The starting design is an antibody Fv that sits against a mostly helical face of its target, an HPt domain-containing protein from Pseudoalteromonas.

Target sequence: MESNNAQLTRLNQQTLIDLIGEDLPTIAKFQRDFVTQAESSCKLFLSAYSNAAYPELKEHAHFLKTSARAIGAERCSEYLAQLEEAALSADRQHCRSLLINIAQEVKALNALIN

Starting design: VH: QVQLQESGPGLVKPSETLSLTCTVSGFSISNSAWHWVRQAPGKGLEWLGVILSTGKTYYNTPFTSRLTISVDTSKNQFSLKLSSVTAADTAVYYCARVDLDYLLHWGQGTLVTVSS VL: EIVLTQSPDFQSVTPKEKVTITCRASQSVSDDLHWYQQKPDQSPKLLIKHASELHSGIPSRFSGSGSGTDFTLTINSLEAEDAATYYCQQTLRRHKTFGQGTKLEIK

Modelled complex:
């Protein structure tokens, strides 16, 4: 039997609370810093993809994934994990689909956090 | 809207350096990769090279020793220099912005003639 | 280097006809194949991206198909304004390449 609730949370607010306690101003700062980092990383993803630089693409995806996981951006983190794997196998079509999804997710996170 | 405009001398003497500038409006040059493409009269499109948002460049093989692409972020411009030109370098030169991996925004093109 | 060979080089066409242009890659390019239209004295314009995705604002009479090595651009009911040169481009590799072009003229 399959679970119909397999969709991941866009932003799990409890994740940072579990890590650093209920310091809400600090949590908000980490979330804003993540959006800034994510927007910069998306530019790096596009440059690496358009140049078929898969090792660079994998490295950039891994770096942002660590930050996404830490702030509770679970849907973003899952896309980035898949991008790492797709880049490792040079699966260009899958990389392209994931880049589109990640860009949309970062925009949605920006609207949610800011 | 994003607009690209090539500018530079239309006539260049053989053995000199062809130098062109692409002025970008409606988009920050730091946020994309930028290409140069040329088209000799009556011929097809030829990809010359790209500069990535990181500043890294990649050039088409025949041009690796002669071509330099650079960015001036303060002017929102990127440029092309092609050294040691010959008549074979006579072409319309286009600048372009890549979106994902296809060339979405193109300049109007500028004809450069290499003639004695 | 990935070579793209278009067919035909030139075609004289009648309005309302269905026109088919092919692009064959020397090795697989997956679906990293795009089509551009260039009218006389104009810069190229994107028509089709990733083999079959119609770009926003392009008339629905244009379509693309194929994957791997064999690709087709189709104009289902040609209009006079479609007289132009058409180029395929692959972006699978760092070194981008264009097909040699297919020129369509109105008969």
């Amino acid at each position: 039997m399959e679970s119909n609730n397999a969709q991941l949370t866009r932003l799990n607010q409890q994740t940072l609370i579990d890590l650093i306690g209920e310091d809400l101003p600090t949590i908000a700062k980490f979330q804003r810093d993540f959006v800034t980092q994510a927007e910069s990383s998306c530019k790096l993803f596009l440059s690496a993809y358009s140049n078929a630089a898969y090792p660079e693409l994998k490295e950039h995806a891994h770096f942002l994934k660590t930050s996404a996981r830490a702030i509770g951006a679970e849907r973003c983190s899952e896309y980035l994990a898949q991008l790492e794997e797709a880049a490792l196998s040079a699966d260009r079509q899958h990389c392209r689909s994931l880049l589109i999804n990640i860009a949309q997710e970062v925009k949605a996170l920006n609207a949610l956090i800011n | 809207q994003v607009q690209l405009q090539e500018s530079g001398p239309g006539l260049v003497k053989p053995s000199e350096t062809l130098s062109l500038t692409c002025t970008v409006s409606g988009f920050s040059i730091s946020n994309s990769a930028w290409h140069w493409v040329r088209q000799a009269p009556g011929k097809g499109l030829e990809w010359l090279g790209v500069i990535l948002s990181t500043g890294k460049t990649y050039y088409n093989t025949p041009f690796t020793s002669r071509l330099t692409i650079s960015v001036d972020t303060s002017k929102n411009q990127f440029s092309l220099k092609l050294s040691s030109v010959t008549a074979a370098d006579t072409a319309v030169y286009y600048c372009a912005r890549v979106d994902l991996d296809y060339l979405l925004h193109w300049g109007q093109g500028t004809l450069v003639t290499v003639s004695s | 280097e990935i070579v793209l060979t278009q067919s035909p080089d030139f075609q004289s066409v009648t309005p309302k006809e269905k026109v088919t242009i092919t692009c064959r890659a020397s090795q697989s390019v997956s679906d990293d194949l795009h089509w551009y239209q260039q009218k006389p004295d104009q810069s190229p314009k994107l028509l089709i991206k990733h083999a079959s995705e119609l770009h926003s604002g392009i008339p629905s009479r244009f379509s693309g198909s194929g994957s791997g090595t064999d690709f087709t651009l189709t104009i289902n009911s040609l209009e006079a304004e479609d007289a132009a040169t058409y180029y395929c481009q692959q972006t699978l590799r760092r070194h981008k390449t264009f097909g040699q072009g297919t020129k369509l003229e109105i008969k």

Every structure and every effect on binding described here comes from a computational model rather than a laboratory test. Binder residues carry H: or L: for the heavy or light chain, target residues have no prefix, and numbering is sequential along each chain.

H:Asp101, L:Asp31 and L:Asp32 form salt bridges with a basic patch made by the target's Arg92 and Arg96. Beside them, H:Leu100 rests against Tyr49 and Arg96. H:Leu52, H:Tyr58 and L:Arg94 gather around Asn51, while H:Asn31 reaches Lys43.

The first variant combines H:Asn31 to Leu, L:Thr91 to Asp and L:Leu92 to Tyr: a predicted regression from the starting design, which remains the running best. Originally, H:Asn31 in CDR-H1 hydrogen-bonds to Lys43. In CDR-L3, L:Thr91 makes a backbone hydrogen bond to Arg92, and L:Leu92 grazes Ala52, Tyr54 and Arg92. The model cannot place the variant reliably, and no single substitution can be blamed.

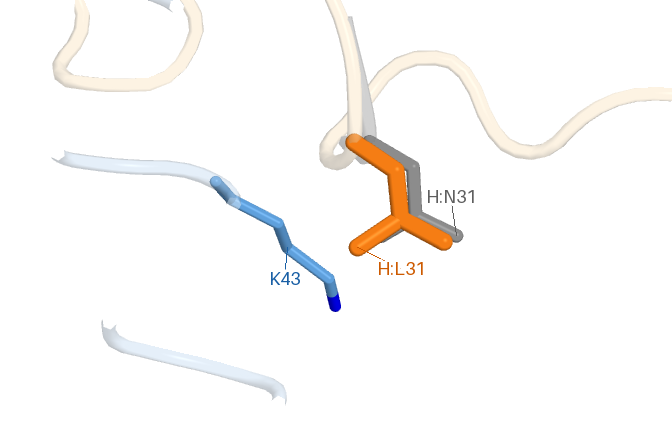
H:Asn31 to Leu beside Lys43, with the variant laid onto the earlier pose, the old side chain gray, the new one orange and the target blue. Here and below, any dashes link polar atoms that lie close in one sampled model; the discussion ignores those that don't recur across predictions.

Following H:Leu100 to Val, the binder is expected to hold the target less tightly. Leucine at this CDR-H3 position lies against Tyr49 and Arg96. Valine is also hydrophobic but shorter, so it may fail to reach them, although the variant's placement is too uncertain to confirm this.

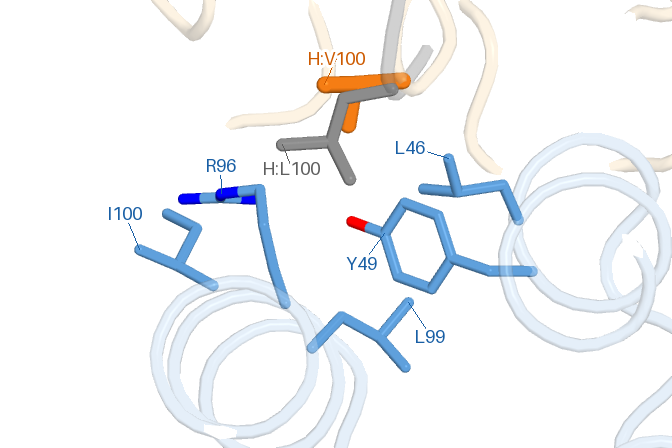
H:Leu100 to Val among Leu46, Tyr49 and Arg96.

Once H:Asn31 to Lys is introduced, the predicted interaction weakens. Asparagine touches Lys43 and hydrogen-bonds to it, whereas lysine would bring a positive charge toward another. Repulsion is a reasonable inference, but there is no dependable structure to inspect.

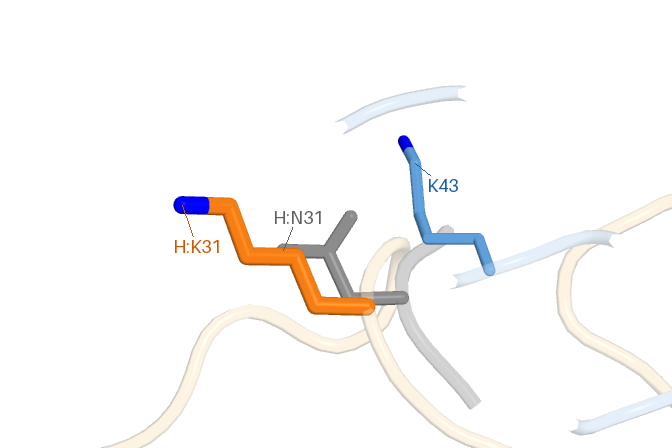
H:Asn31 to Lys beside the target's Lys43.

By the model's reckoning, the L:Thr91 to Tyr variant is a weaker binder than the running best. The original hydrogen bond to Arg92 uses the backbone, which tyrosine also has. A large ring might nevertheless crowd the loop out of position, though the new contacts cannot be assigned.

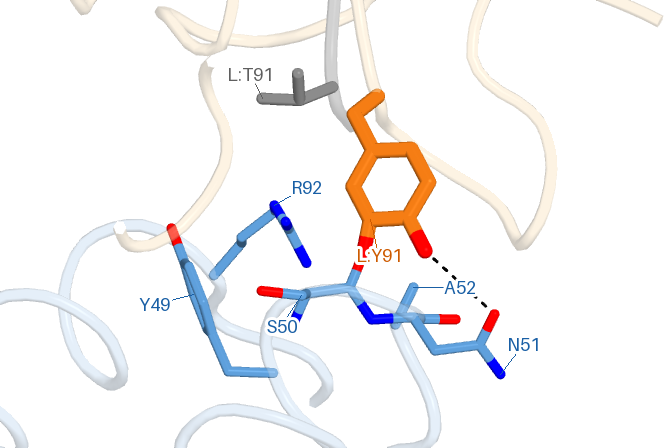
L:Thr91 to Tyr with Arg92 and the stretch from Tyr49 to Ala52.

For L:Asp31 to Asn, the prediction is a step back from the running best. This CDR-L1 aspartate forms a salt bridge with Arg96 and a hydrogen bond with Gln93. The variant has no trustworthy pose, but asparagine keeps nearly the same shape while dropping the charge, which suggests that the charge matters.

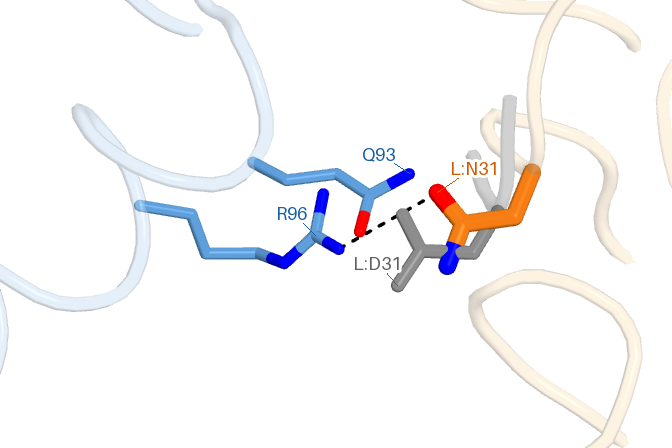
L:Asp31 to Asn beside Gln93 and Arg96.

Following L:Asp31 to Gln, the modelled binding is looser. Glutamine offers hydrogen bonding with a longer reach, yet it cannot replace the salt bridge to Arg96. No convincing arrangement emerges, and extra length apparently does not compensate for lost charge.

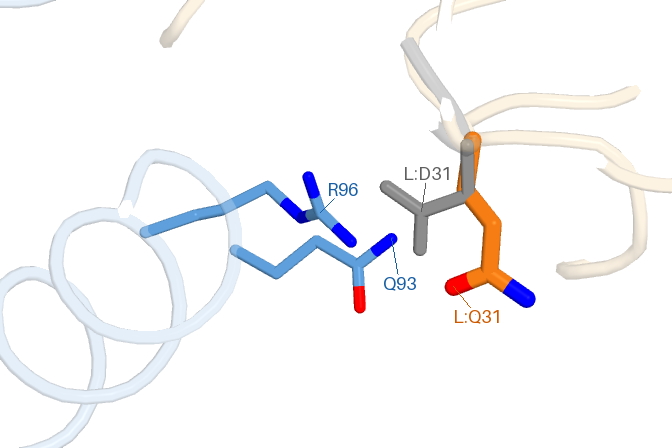
L:Asp31 to Gln beside Gln93 and Arg96.

Once H:Asp101 to Ala is made, the computed interaction weakens. This CDR-H3 aspartate leans on Tyr49 and pairs with Arg92. A methyl group supplies no charge and little surface, so either loss could contribute, and the uncertain complex cannot separate them.

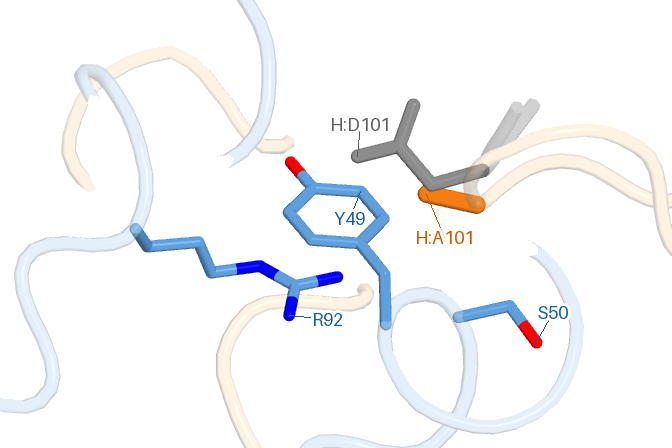
H:Asp101 to Ala with Tyr49, Ser50 and Arg92.

The model rates the variant with L:Asp32 to Trp, L:Thr91 to Gln and L:Leu92 to Asp a weaker binder than the running best. L:Asp32 in CDR-L1 bridges Arg92 and Arg96, and the other altered positions also border Arg92. Replacing that carboxylate with a bulky ring is plausibly costly, but the substitutions arrive together and their contacts are unresolved.

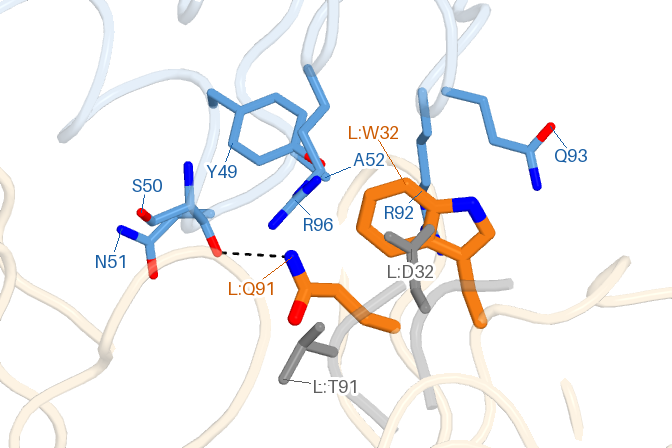
L:Asp32 to Trp and L:Thr91 to Gln near Tyr49, Arg92, Gln93 and Arg96.

L:Asp31 to Tyr registers as a predicted regression from the running best. An aromatic ring can in principle stack against arginine, but no reliable pose shows it doing so with Arg96. Asparagine, glutamine and tyrosine all lack a negative charge, the simplest explanation for their shared result here.

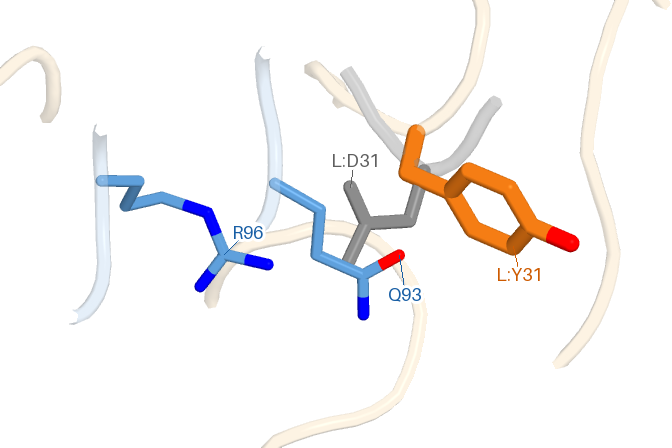
L:Asp31 to Tyr beside Gln93 and Arg96.

Following H:Lys56 to Arg, L:Leu92 to Tyr and L:Arg94 to Gln, the binder is predicted to grip the target more tightly. In CDR-H2, H:Lys56 has no steady partner, whereas arginine forms a salt bridge with Glu56, perhaps helped by its broad guanidinium group. L:Tyr92 only brushes Ala52 and Arg92. In CDR-L3, L:Gln94 keeps the contact with Asn51 and adds Ala52, while the unchanged L:Lys96 now also rests against Asn51.

Both the new salt bridge and the removal of a positive charge from CDR-L3 could help, but the credit cannot be divided. All three substitutions are carried forward in the new running best.

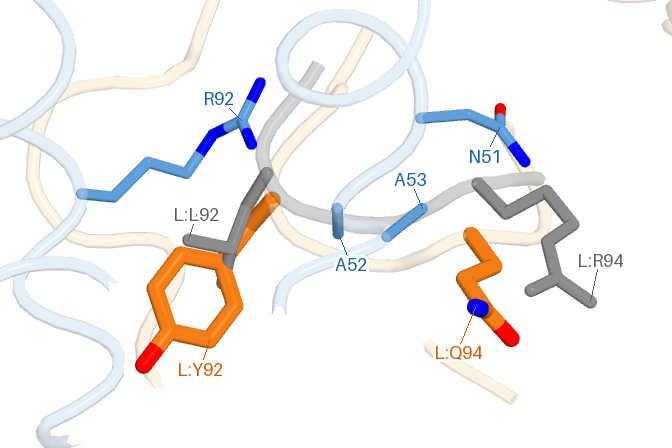
L:Arg94 to Gln and L:Leu92 to Tyr with Asn51, Ala52, Ala53 and Arg92.

Once H:Leu100 to Met is introduced, the modelled interaction strengthens. Methionine retains the contacts with Tyr49 and Arg96 and extends to Leu46. Elsewhere, L:Tyr92 settles against Arg92 and the backbone hydrogen bond from L:Thr91 is lost. Taken with the valine result, this suggests that the site rewards a long, flexible hydrophobic side chain. Methionine is kept.

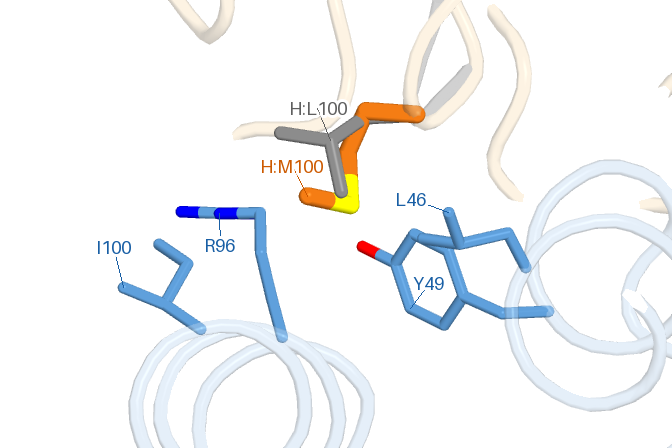
H:Leu100 to Met among the target's Leu46, Tyr49, Arg96 and Ile100.

By the model's estimate, the H:Val98 to Ile variant binds more weakly than the running best. Either side chain at this CDR-H3 position touches Ser50, but with isoleucine, L:Gln94 loses its packing against Ala52 and L:Lys96 its packing against Asn51. The added bulk may nudge the neighboring light-chain loop, so a conservative substitution can have effects beyond its own site. Valine stays.

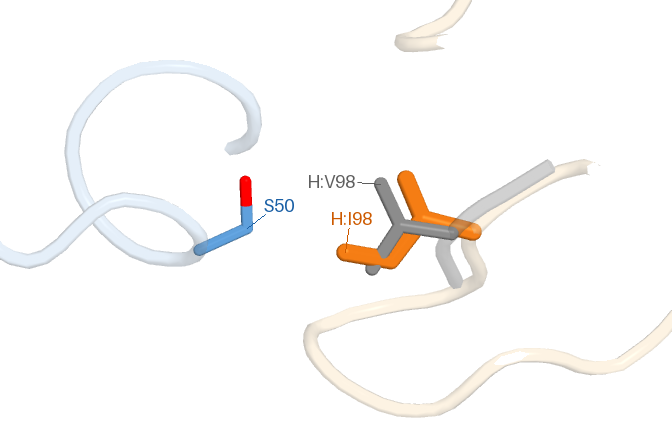
H:Val98 to Ile beside Ser50.

For H:Ser53 to Lys, the prediction is a large regression from the running best. This CDR-H2 serine hydrogen-bonds to Ser47 through both backbone and side chain. Such a close approach probably leaves little room for lysine, whose charge may also be unwelcome near Lys43. The model finds no secure placement for the variant, and serine is retained.

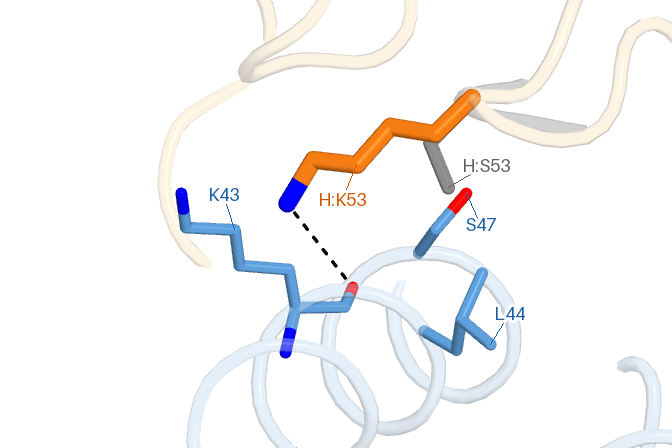
H:Ser53 to Lys with Lys43, Leu44 and Ser47.

Following L:Gln94 to Glu, the binder is expected to bind more tightly. Glutamate stays against Asn51 and gains a backbone hydrogen bond to it, while giving up Ala52. L:Ser30 gains a hydrogen bond to Gln93, and L:Thr91 recovers its backbone bond to Arg92. In exchange, H:Asn31 loses its hydrogen bond to Lys43 and L:Tyr92 its packing against Arg92.

The glutamate forms no salt bridge, so the contacts do not directly explain a preference for its charge. It may suit the generally basic surface or help the loop settle. This variant becomes the running best.

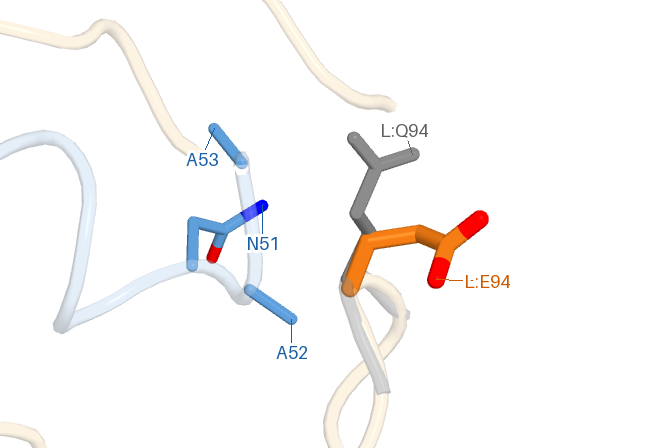
L:Gln94 to Glu with Asn51, Ala52 and Ala53.

Once H:Asp99 to Pro, H:Met100 to Ile and L:Ser30 to Gly are introduced, the predicted interaction weakens greatly. H:Asp99 has no steady target contact, and proline merely skims Leu46. H:Ile100 keeps Arg96 and meets the target's Ile100, but loses Leu46 and Tyr49. Glycine in CDR-L1 gives up the hydrogen bond to Gln93.

The whole binder also shifts. H:Leu52 moves from Asn51 to Ser47, H:Ser53 loses its backbone bond to Ser47, and Lys43 meets H:Ser30 and H:Ser53 in place of H:Asn31. Proline and a branched neighbor might reshape CDR-H3, but no substitution is isolated, and none is kept.

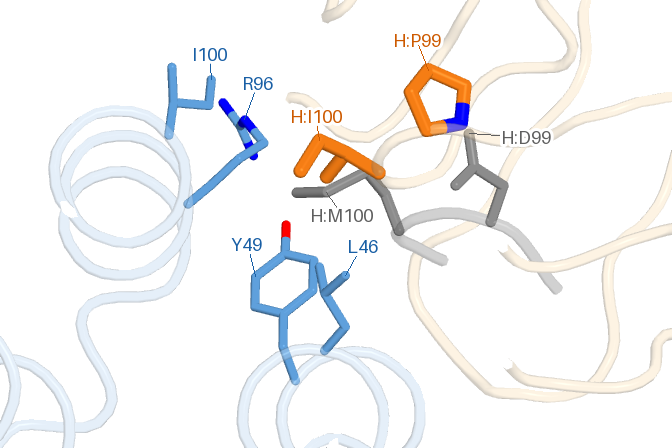
H:Met100 to Ile and H:Asp99 to Pro among the target's Leu46, Tyr49, Arg96 and Ile100.

The best design overall carries H:Lys56 to Arg, H:Leu100 to Met, L:Leu92 to Tyr and L:Arg94 to Glu. It is predicted to bind far better than the start, and its interface is modelled with confidence.

Final design: VH: QVQLQESGPGLVKPSETLSLTCTVSGFSISNSAWHWVRQAPGKGLEWLGVILSTGRTYYNTPFTSRLTISVDTSKNQFSLKLSSVTAADTAVYYCARVDMDYLLHWGQGTLVTVSS VL: EIVLTQSPDFQSVTPKEKVTITCRASQSVSDDLHWYQQKPDQSPKLLIKHASELHSGIPSRFSGSGSGTDFTLTINSLEAEDAATYYCQQTYREHKTFGQGTKLEIK

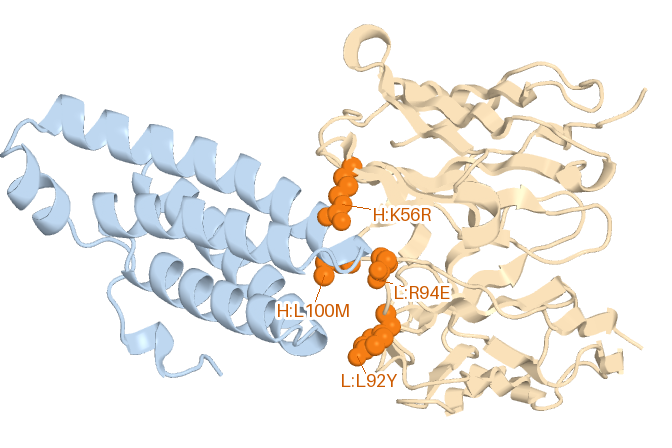
The final complex, with the target pale blue, the binder pale orange and the side chains that differ from the start as orange spheres.

Against this target, the predictions favor aspartates at L:31, L:32 and H:101 facing Arg92 and Arg96, with single substitutions supporting L:Asp31 and H:Asp101. They favor a long, flexible hydrophobic residue at H:100 that spans Leu46, Tyr49 and Arg96. Small residues suit the close approaches, with H:Ser53 against Ser47 and H:Val98 against Ser50. At Asn51, which H:Leu52, H:Tyr58 and L:Lys96 help enclose, glutamate is preferred to glutamine at L:94. H:Arg56 adds a salt bridge to Glu56, although its benefit, like that of L:Tyr92, is seen only in combination.

The predictions disfavor neutralizing the acidic cluster, placing lysine at H:31 or H:53, shortening H:100, and adding bulk at H:98 or L:91.